Side-chain swaps in a minibinder against a Burkholderiaceae H-NS-like protein

The target is an H-NS-like protein from Burkholderiaceae, possibly a single domain of it.

Target sequence: MDEQKRQRIIAYIHHRMDEYGISIEHLAKVLAEEEKKIKPILFRDAYGNVWDGEGDMPDWLKRAVHAGQSTEHFMVEPEQ

Starting binder: MKKKAMKKLIKKRIKKLIKLAKKLMKNGGKEEKKKAKHLYKLLKELEEWFEEKPELDKEDMLFFYAALEVFGFSLAEIMAEMRRAAAQ

Modelled complex:
Amino acid sequence: MDEQKRQRIIAYIHHRMDEYGISIEHLAKVLAEEEKKIKPILFRDAYGNVWDGEGDMPDWLKRAVHAGQSTEHFMVEPEQ
Amino acid sequence: MKKKAMKKLIKKRIKKLIKLAKKLMKNGGKEEKKKAKHLYKLLKELEEWFEEKPELDKEDMLFFYAALEVFGFSLAEIMAEMRRAAAQ
């Protein structure tokens, strides 16, 4: 992408941020809230139990692994 | 990974803003169409820039969210102008 095009976009955004009163602090808050909404459902079983891969492995998944099932069997793609 | 999901969300929102700008270019008065055309051009360039980045770091995400917020307000202003003109 042409640097002139990038500078045009940057200039427009900075100008309108000043005009609308949009601050970096506000944007950081908005981004943090959006990241909280995007919680990947990394693992799901047939009964609707879910785990996002954070914290301790849930008992339903531990039992499946102990019984010889692969964790990939339960993996799902995150919803958007 | 949260970064990949966030990038996909930003891409989806850029495309929605482009679609809205195209609709506003077809509707409204001469001045509103001119403003929408200018925003459409900038949004297409933003999409080009976004697609050049295989990964977004924290600063990139702040920048693209700033862009989404700014363009969202700018398009909303055009929509408000169109509603006022239609009510006269």

All structures and binding outcomes described here are computed, and none has been measured.

Round 1. K58Y and Y65N alter the binder's third helix, where K58 has no stable target contact and Y65 lies against target V30, L31 and E34. Predicted binding is essentially unchanged, and the starting binder remains the working design. Y58 reaches target L31, while the smaller, polar N65 only grazes L27 and L31. Packing gained at one position may offset packing lost at the other.

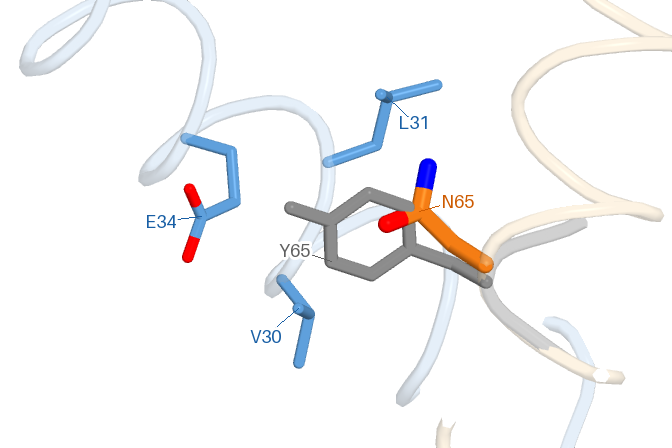
Y65N with target V30, L31 and E34; close-ups show the old side chain in gray, the new one in orange and target residues in blue. The close-ups each come from a single predicted structure, whose polar contacts are dashed; a bond that most other predictions lack is treated as absent in the text.

Round 2. L39W and E45Q lie in the second helix. L39 touches target Y12, and E45 rests on target K5 and I9 and forms a salt bridge with R8. The pair is predicted to be damaging and is dropped. The variant cannot be placed reliably on the target, so its contacts are unknown. Added bulk or lost charge could be responsible.

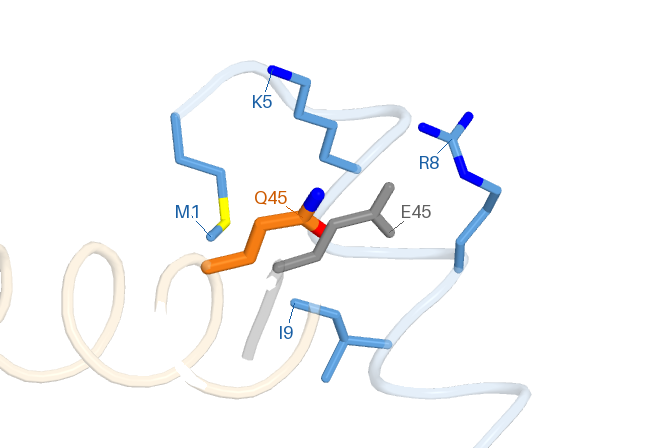
E45Q with target M1, K5, R8 and I9.

Round 3. K2R and E48D each preserve charge. K2, in the first helix, brushes target I38, while E48, in the second, touches target M1 and pairs with K5. The swaps are predicted to be tolerated but are not kept. R2 skims target E35, I38 and K39, and the shorter D48 has no lasting contact, suggesting that the K5 salt bridge is dispensable.

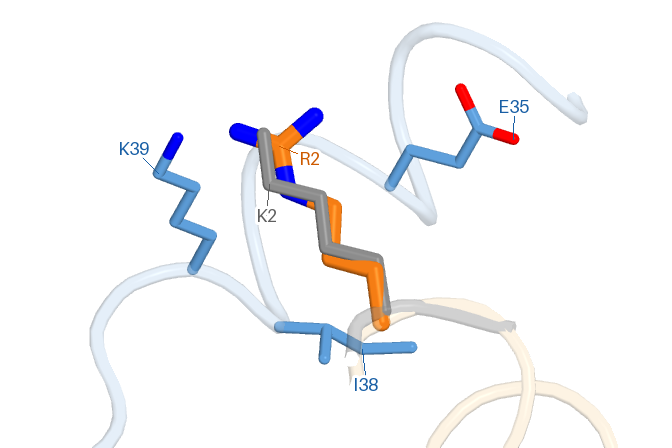
K2R with target E35, I38 and K39, the old binder laid onto the new pose.

Round 4. Y65F removes the hydroxyl from the ring that covers target V30, L31 and E34, and M79K changes a third-helix residue with no regular target contact. The variant is predicted to bind more tightly and becomes the working design. F65 covers the same residues, and K79 stays clear of the target. Phenylalanine may suit this largely nonpolar patch, but the contacts do not explain the gain, and neither swap can be credited alone.

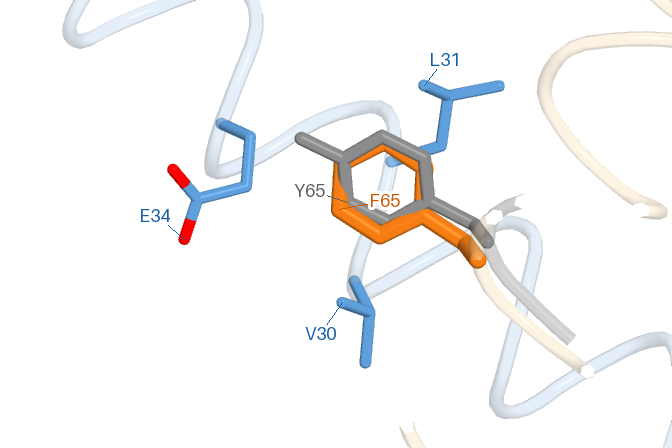
Y65F with target V30, L31 and E34.

Round 5. F65Y restores the hydroxyl beside target V30, L31 and E34. E77L replaces a third-helix glutamate that forms a salt bridge with target R16 and both touches and hydrogen-bonds to Y20. Predicted binding is about the same, and the working design stands. Y65 adds a hydrogen bond to target E34, while L77 keeps only the packing on Y20, and binder L9, L62 and F73 each lose a contact. The new bond may partly compensate for these losses.

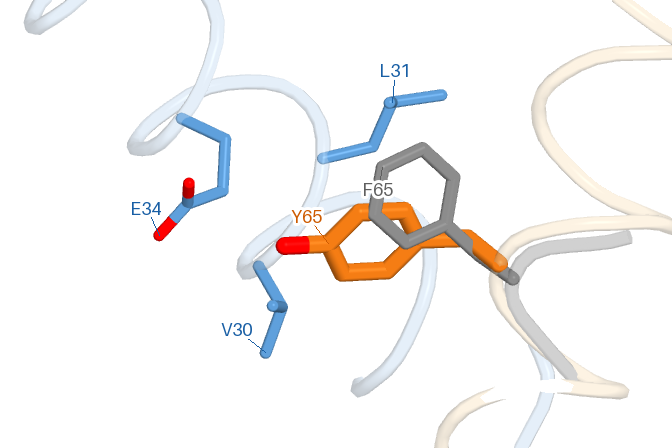
F65Y with target V30, L31 and E34.

Round 6. E52D shortens a second-helix residue that touches target M1, hydrogen-bonds to its backbone and pairs with R6. E69R reverses the charge of a third-helix residue hydrogen-bonded to target H26. Together they are predicted to diminish binding and are discarded. D52 retains only the backbone bond, and R69 lies on target L27 without bonding to H26. Either loss of polar contact could account for the decline.

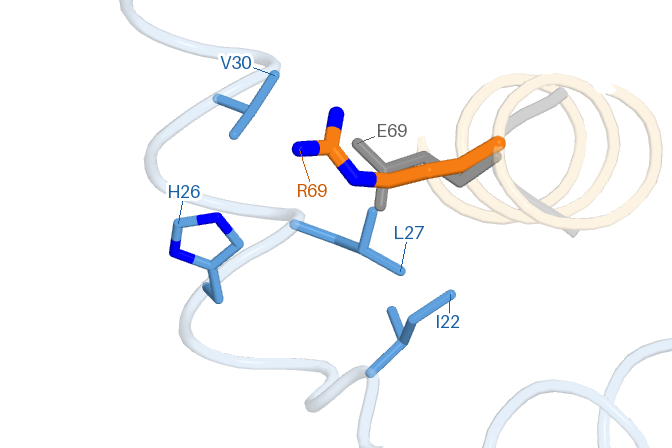
E69R with target I22, H26, L27 and V30.

Round 7. S74W replaces a small third-helix residue that hydrogen-bonds to target Y12, R16 and Y20. The variant is a poorer predicted binder and is set aside. W74 lies against Y12 but makes none of those bonds, and binder L39, L46 and V70 lose packing on target Y12 or I9. A large ring is probably a poor substitute for a compact hydrogen-bonding group here.

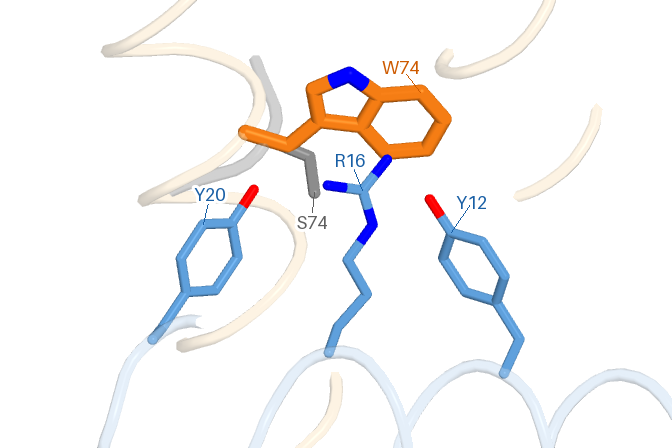
S74W with target Y12, R16 and Y20.

Round 8. M6F changes a first-helix residue lying across target E34, E35 and I38, and E48I changes one that now touches only target M1. Predicted binding is reduced, so neither is kept. I48 still touches M1, but F6 trades the two glutamates for target L31, and binder M61 loses its contact with L31. The rigid ring may fit less well than methionine, although its effect is not isolated.

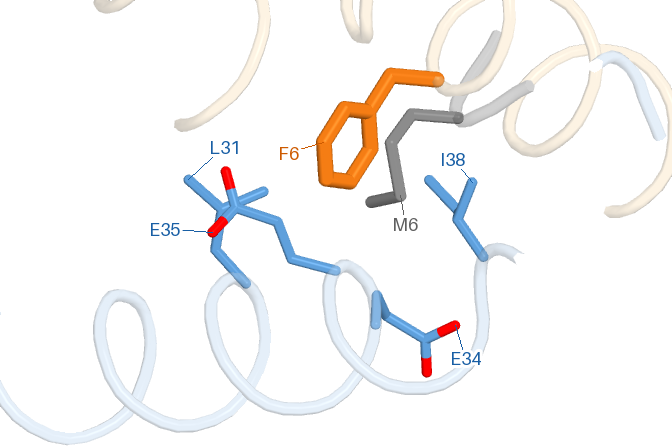
M6F with target L31, E34, E35 and I38.

Round 9. K2I replaces a lysine that skims target E35 and I38, and S74D puts an acid in place of the serine bonded to target Y12, R16 and Y20. The pair is predicted to boost binding and enters the working design. I2 rests on target K39. D74 keeps the bonds to both tyrosines, packs against Y20 and forms a salt bridge with R16. This charge pairing is a plausible cause, though I2 may contribute. Binder L39, L46 and V70 lose the same contacts as in round 7, so those losses alone are unlikely to explain that earlier decline.

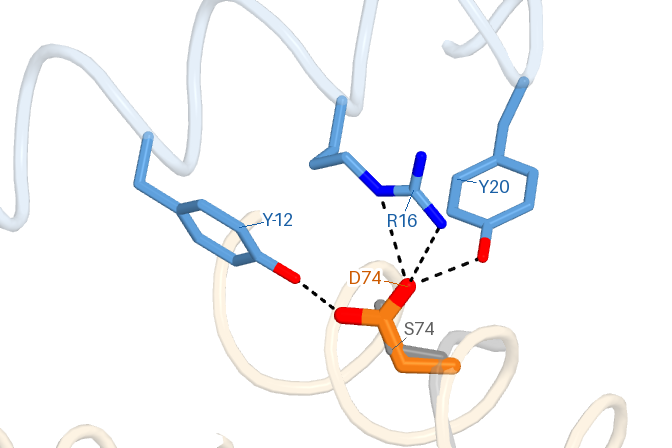
S74D with target Y12, R16 and Y20.

Round 10. K58Q neutralizes a lysine that, in the working design, rests on target L31. The swap is predicted to be tolerated and is not adopted. Q58 only grazes target L31 and E35, while contacts shift at the binder's N-terminus. Neither the charge nor close packing at position 58 appears essential.

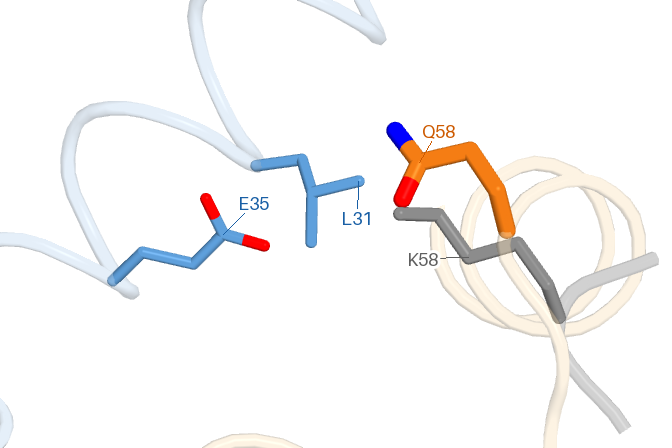
K58Q with target L31 and E35.

Round 11. L46Y enlarges a second-helix residue now in marginal contact with target I9. The variant is predicted to bind more weakly and is dropped. Y46 makes no better contact with I9. Binder E45 regains its salt bridge with target R8, but M61 parts from target L31 and E69 from H26. The larger ring may disturb how the binder's helices sit against the target.

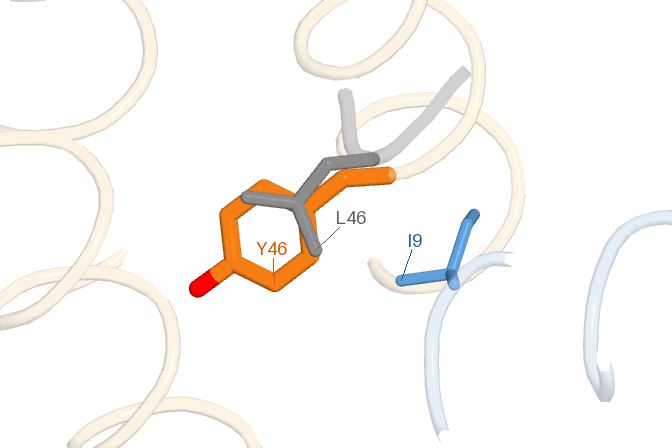
L46Y with target I9.

Round 12. M6L and L46V are aliphatic replacements for the methionine on target E34, E35 and I38 and the leucine at the edge of target I9. Predicted binding is effectively unchanged, as is the working design. L6 keeps all three contacts, and V46 settles against I9. Both positions seem to accept modest aliphatic side chains more readily than the rings tried earlier.

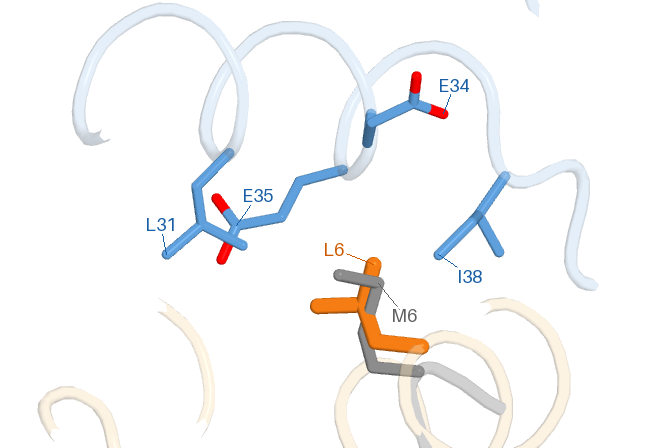
M6L with target L31, E34, E35 and I38.

Round 13. R13H replaces the first-helix arginine that forms a salt bridge with target E34. E52F replaces the glutamate that touches target M1 and bonds to its backbone. The combination is predicted to be severely damaging and is discarded. No dependable binding arrangement emerges, so new contacts cannot be assigned. Histidine is shorter than arginine and mostly neutral, making loss of the salt bridge one possible cause.

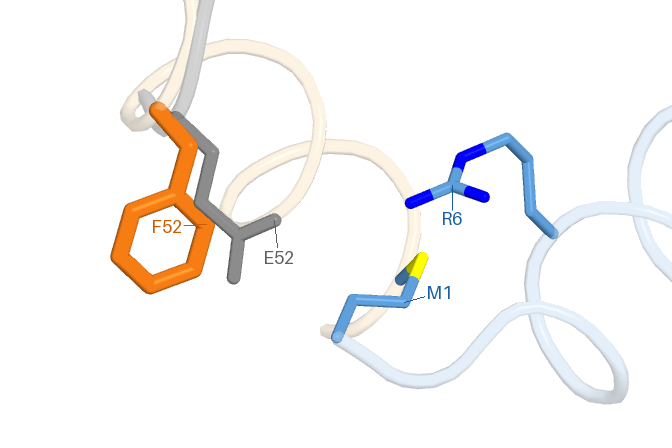
E52F with target M1 and R6, the variant laid onto the earlier design's pose.

Round 14. E52F, again at the glutamate bonded to target M1, is paired with F73K, at a third-helix ring lying on target Y20 and I22. Predicted binding holds about level, and the swaps are not retained. F52 touches M1 without the hydrogen bond, and K73 maintains both contacts, probably through its hydrocarbon stem. That F52 is accommodated here points to R13H as the likelier problem in round 13.

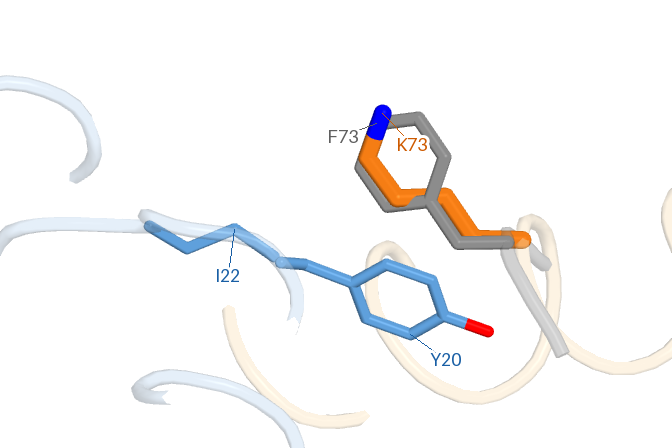
F73K with target Y20 and I22.

Round 15. A67S adds a hydroxyl to a third-helix alanine against target I13, and E69D shortens the glutamate that touches and hydrogen-bonds to target H26. Predicted binding is greatly reduced, and both are dropped. S67 still meets I13, but D69 loses H26 and only brushes target I22 and L27. A polar group on a hydrophobic surface and an acid too short to reach its partner may both be costly.

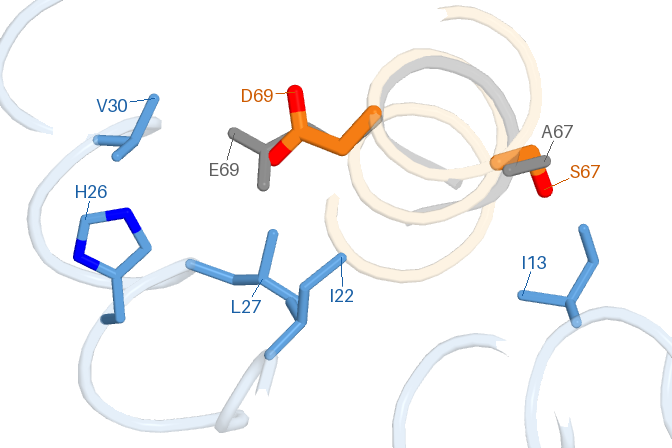
E69D and A67S with target I13, I22, H26, L27 and V30.

Round 16. M1S changes the binder's first residue, which lies outside the helices and has no persistent target contact. The swap is predicted to be advantageous and joins the working design. S1 makes no stable contact either, and binder I2 loses its contact with target K39. The gain belongs to this single swap, but the contacts do not account for it.

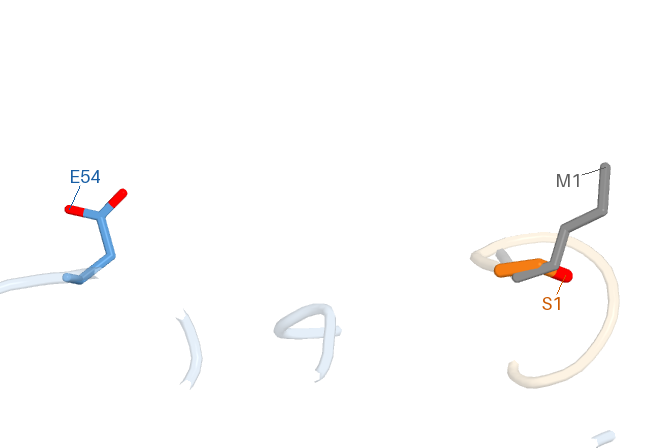
M1S with target E54.

Round 17. E59A removes a third-helix charge that does not engage the target, and F73M replaces the ring on target Y20 and I22. Both together are predicted to be tolerated, leaving the working design as it is. A59 remains out of contact, and M73 touches the same two residues. As with lysine, a long side chain seems sufficient at position 73.

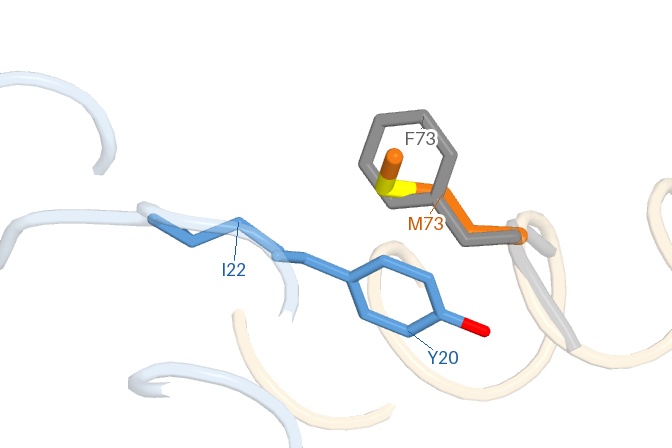
F73M with target Y20 and I22.

Round 18. E45D shortens a residue that now only skims target M1, K5 and I9, and E69V replaces the partner of target H26. The variant is a poorer predicted binder and is not kept. D45 packs against M1 and I9, while V69 loses H26 and grazes I22 and L27. Binder M6, L9 and R13 all lose contact with target E34. Despite some added third-helix packing, losing both H26 and E34 probably weighs more.

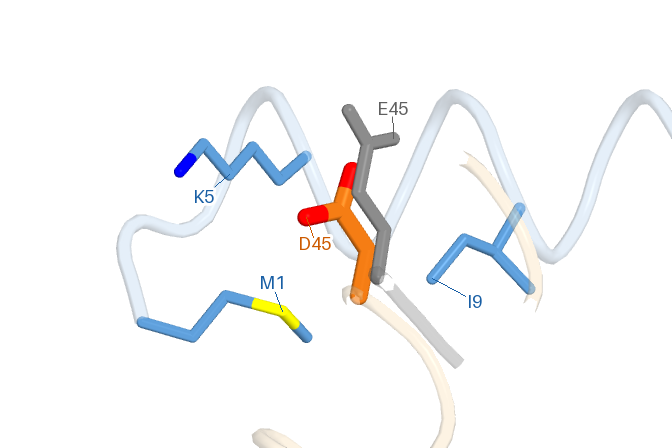
E45D with target M1, K5 and I9.

Round 19. R13K and E69D preserve the charges of the residues paired with target E34 and H26, respectively. They are predicted to diminish binding and are discarded. K13 makes no sustained contact, and D69 again only brushes target I22 and L27. Reach and geometry appear to matter as well as charge, although the two effects cannot be separated.

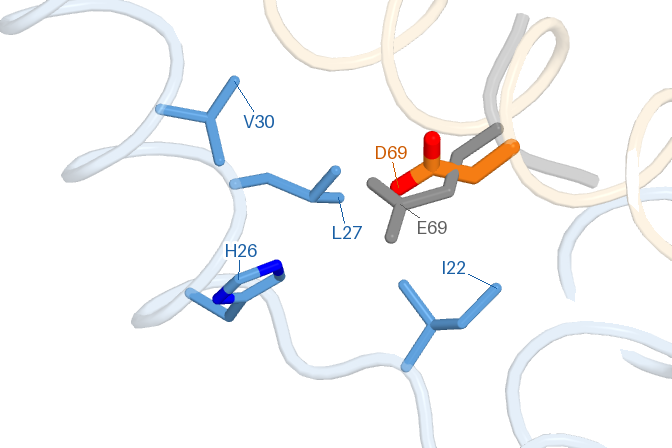
E69D with target I22, H26, L27 and V30.

The best design overall is the working design from round 16, carrying M1S, K2I, Y65F, S74D and M79K. It is a far better predicted binder than the starting sequence, and its interface is modelled with confidence.

Final binder: SIKKAMKKLIKKRIKKLIKLAKKLMKNGGKEEKKKAKHLYKLLKELEEWFEEKPELDKEDMLFFFAALEVFGFDLAEIKAEMRRAAAQ

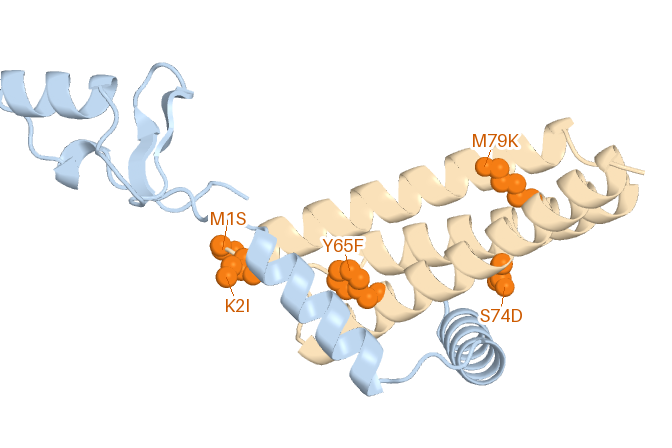
The final complex, with the target in pale blue, the binder in pale orange and side chains that differ from the start as orange spheres.

The predictions favor a hydrophobic core supplied mainly by the binder's third helix. M61, L62, F63, F65, A66, A67, V70 and F71 cover a target surface that includes I10, Y12, I13, M17, L27, V30 and L31. From the second helix, W49 adds packing on target M1, R6, I9 and I10. Most of these binder residues are never varied, so their importance is inferred from contacts.

Around this core, the predictions favor three polar anchors: an aspartate at binder position 74 for target Y12, R16 and Y20, a glutamate at 69 for target H26, and an arginine at 13 for target E34. Every variant that replaces E69 or R13 is a poorer predicted binder, even when charge is preserved, although each also carries a second swap. Positions 6 and 46 suit aliphatic side chains, position 65 suits an aromatic ring without strictly requiring one, and position 73 accepts several long side chains. Positions 48, 52, 58 and 77 appear more permissive. The predictions argue against bulky rings at 46 and 74 and, less certainly because the swaps are paired, against rings at 6 and 39 or a polar group at 67.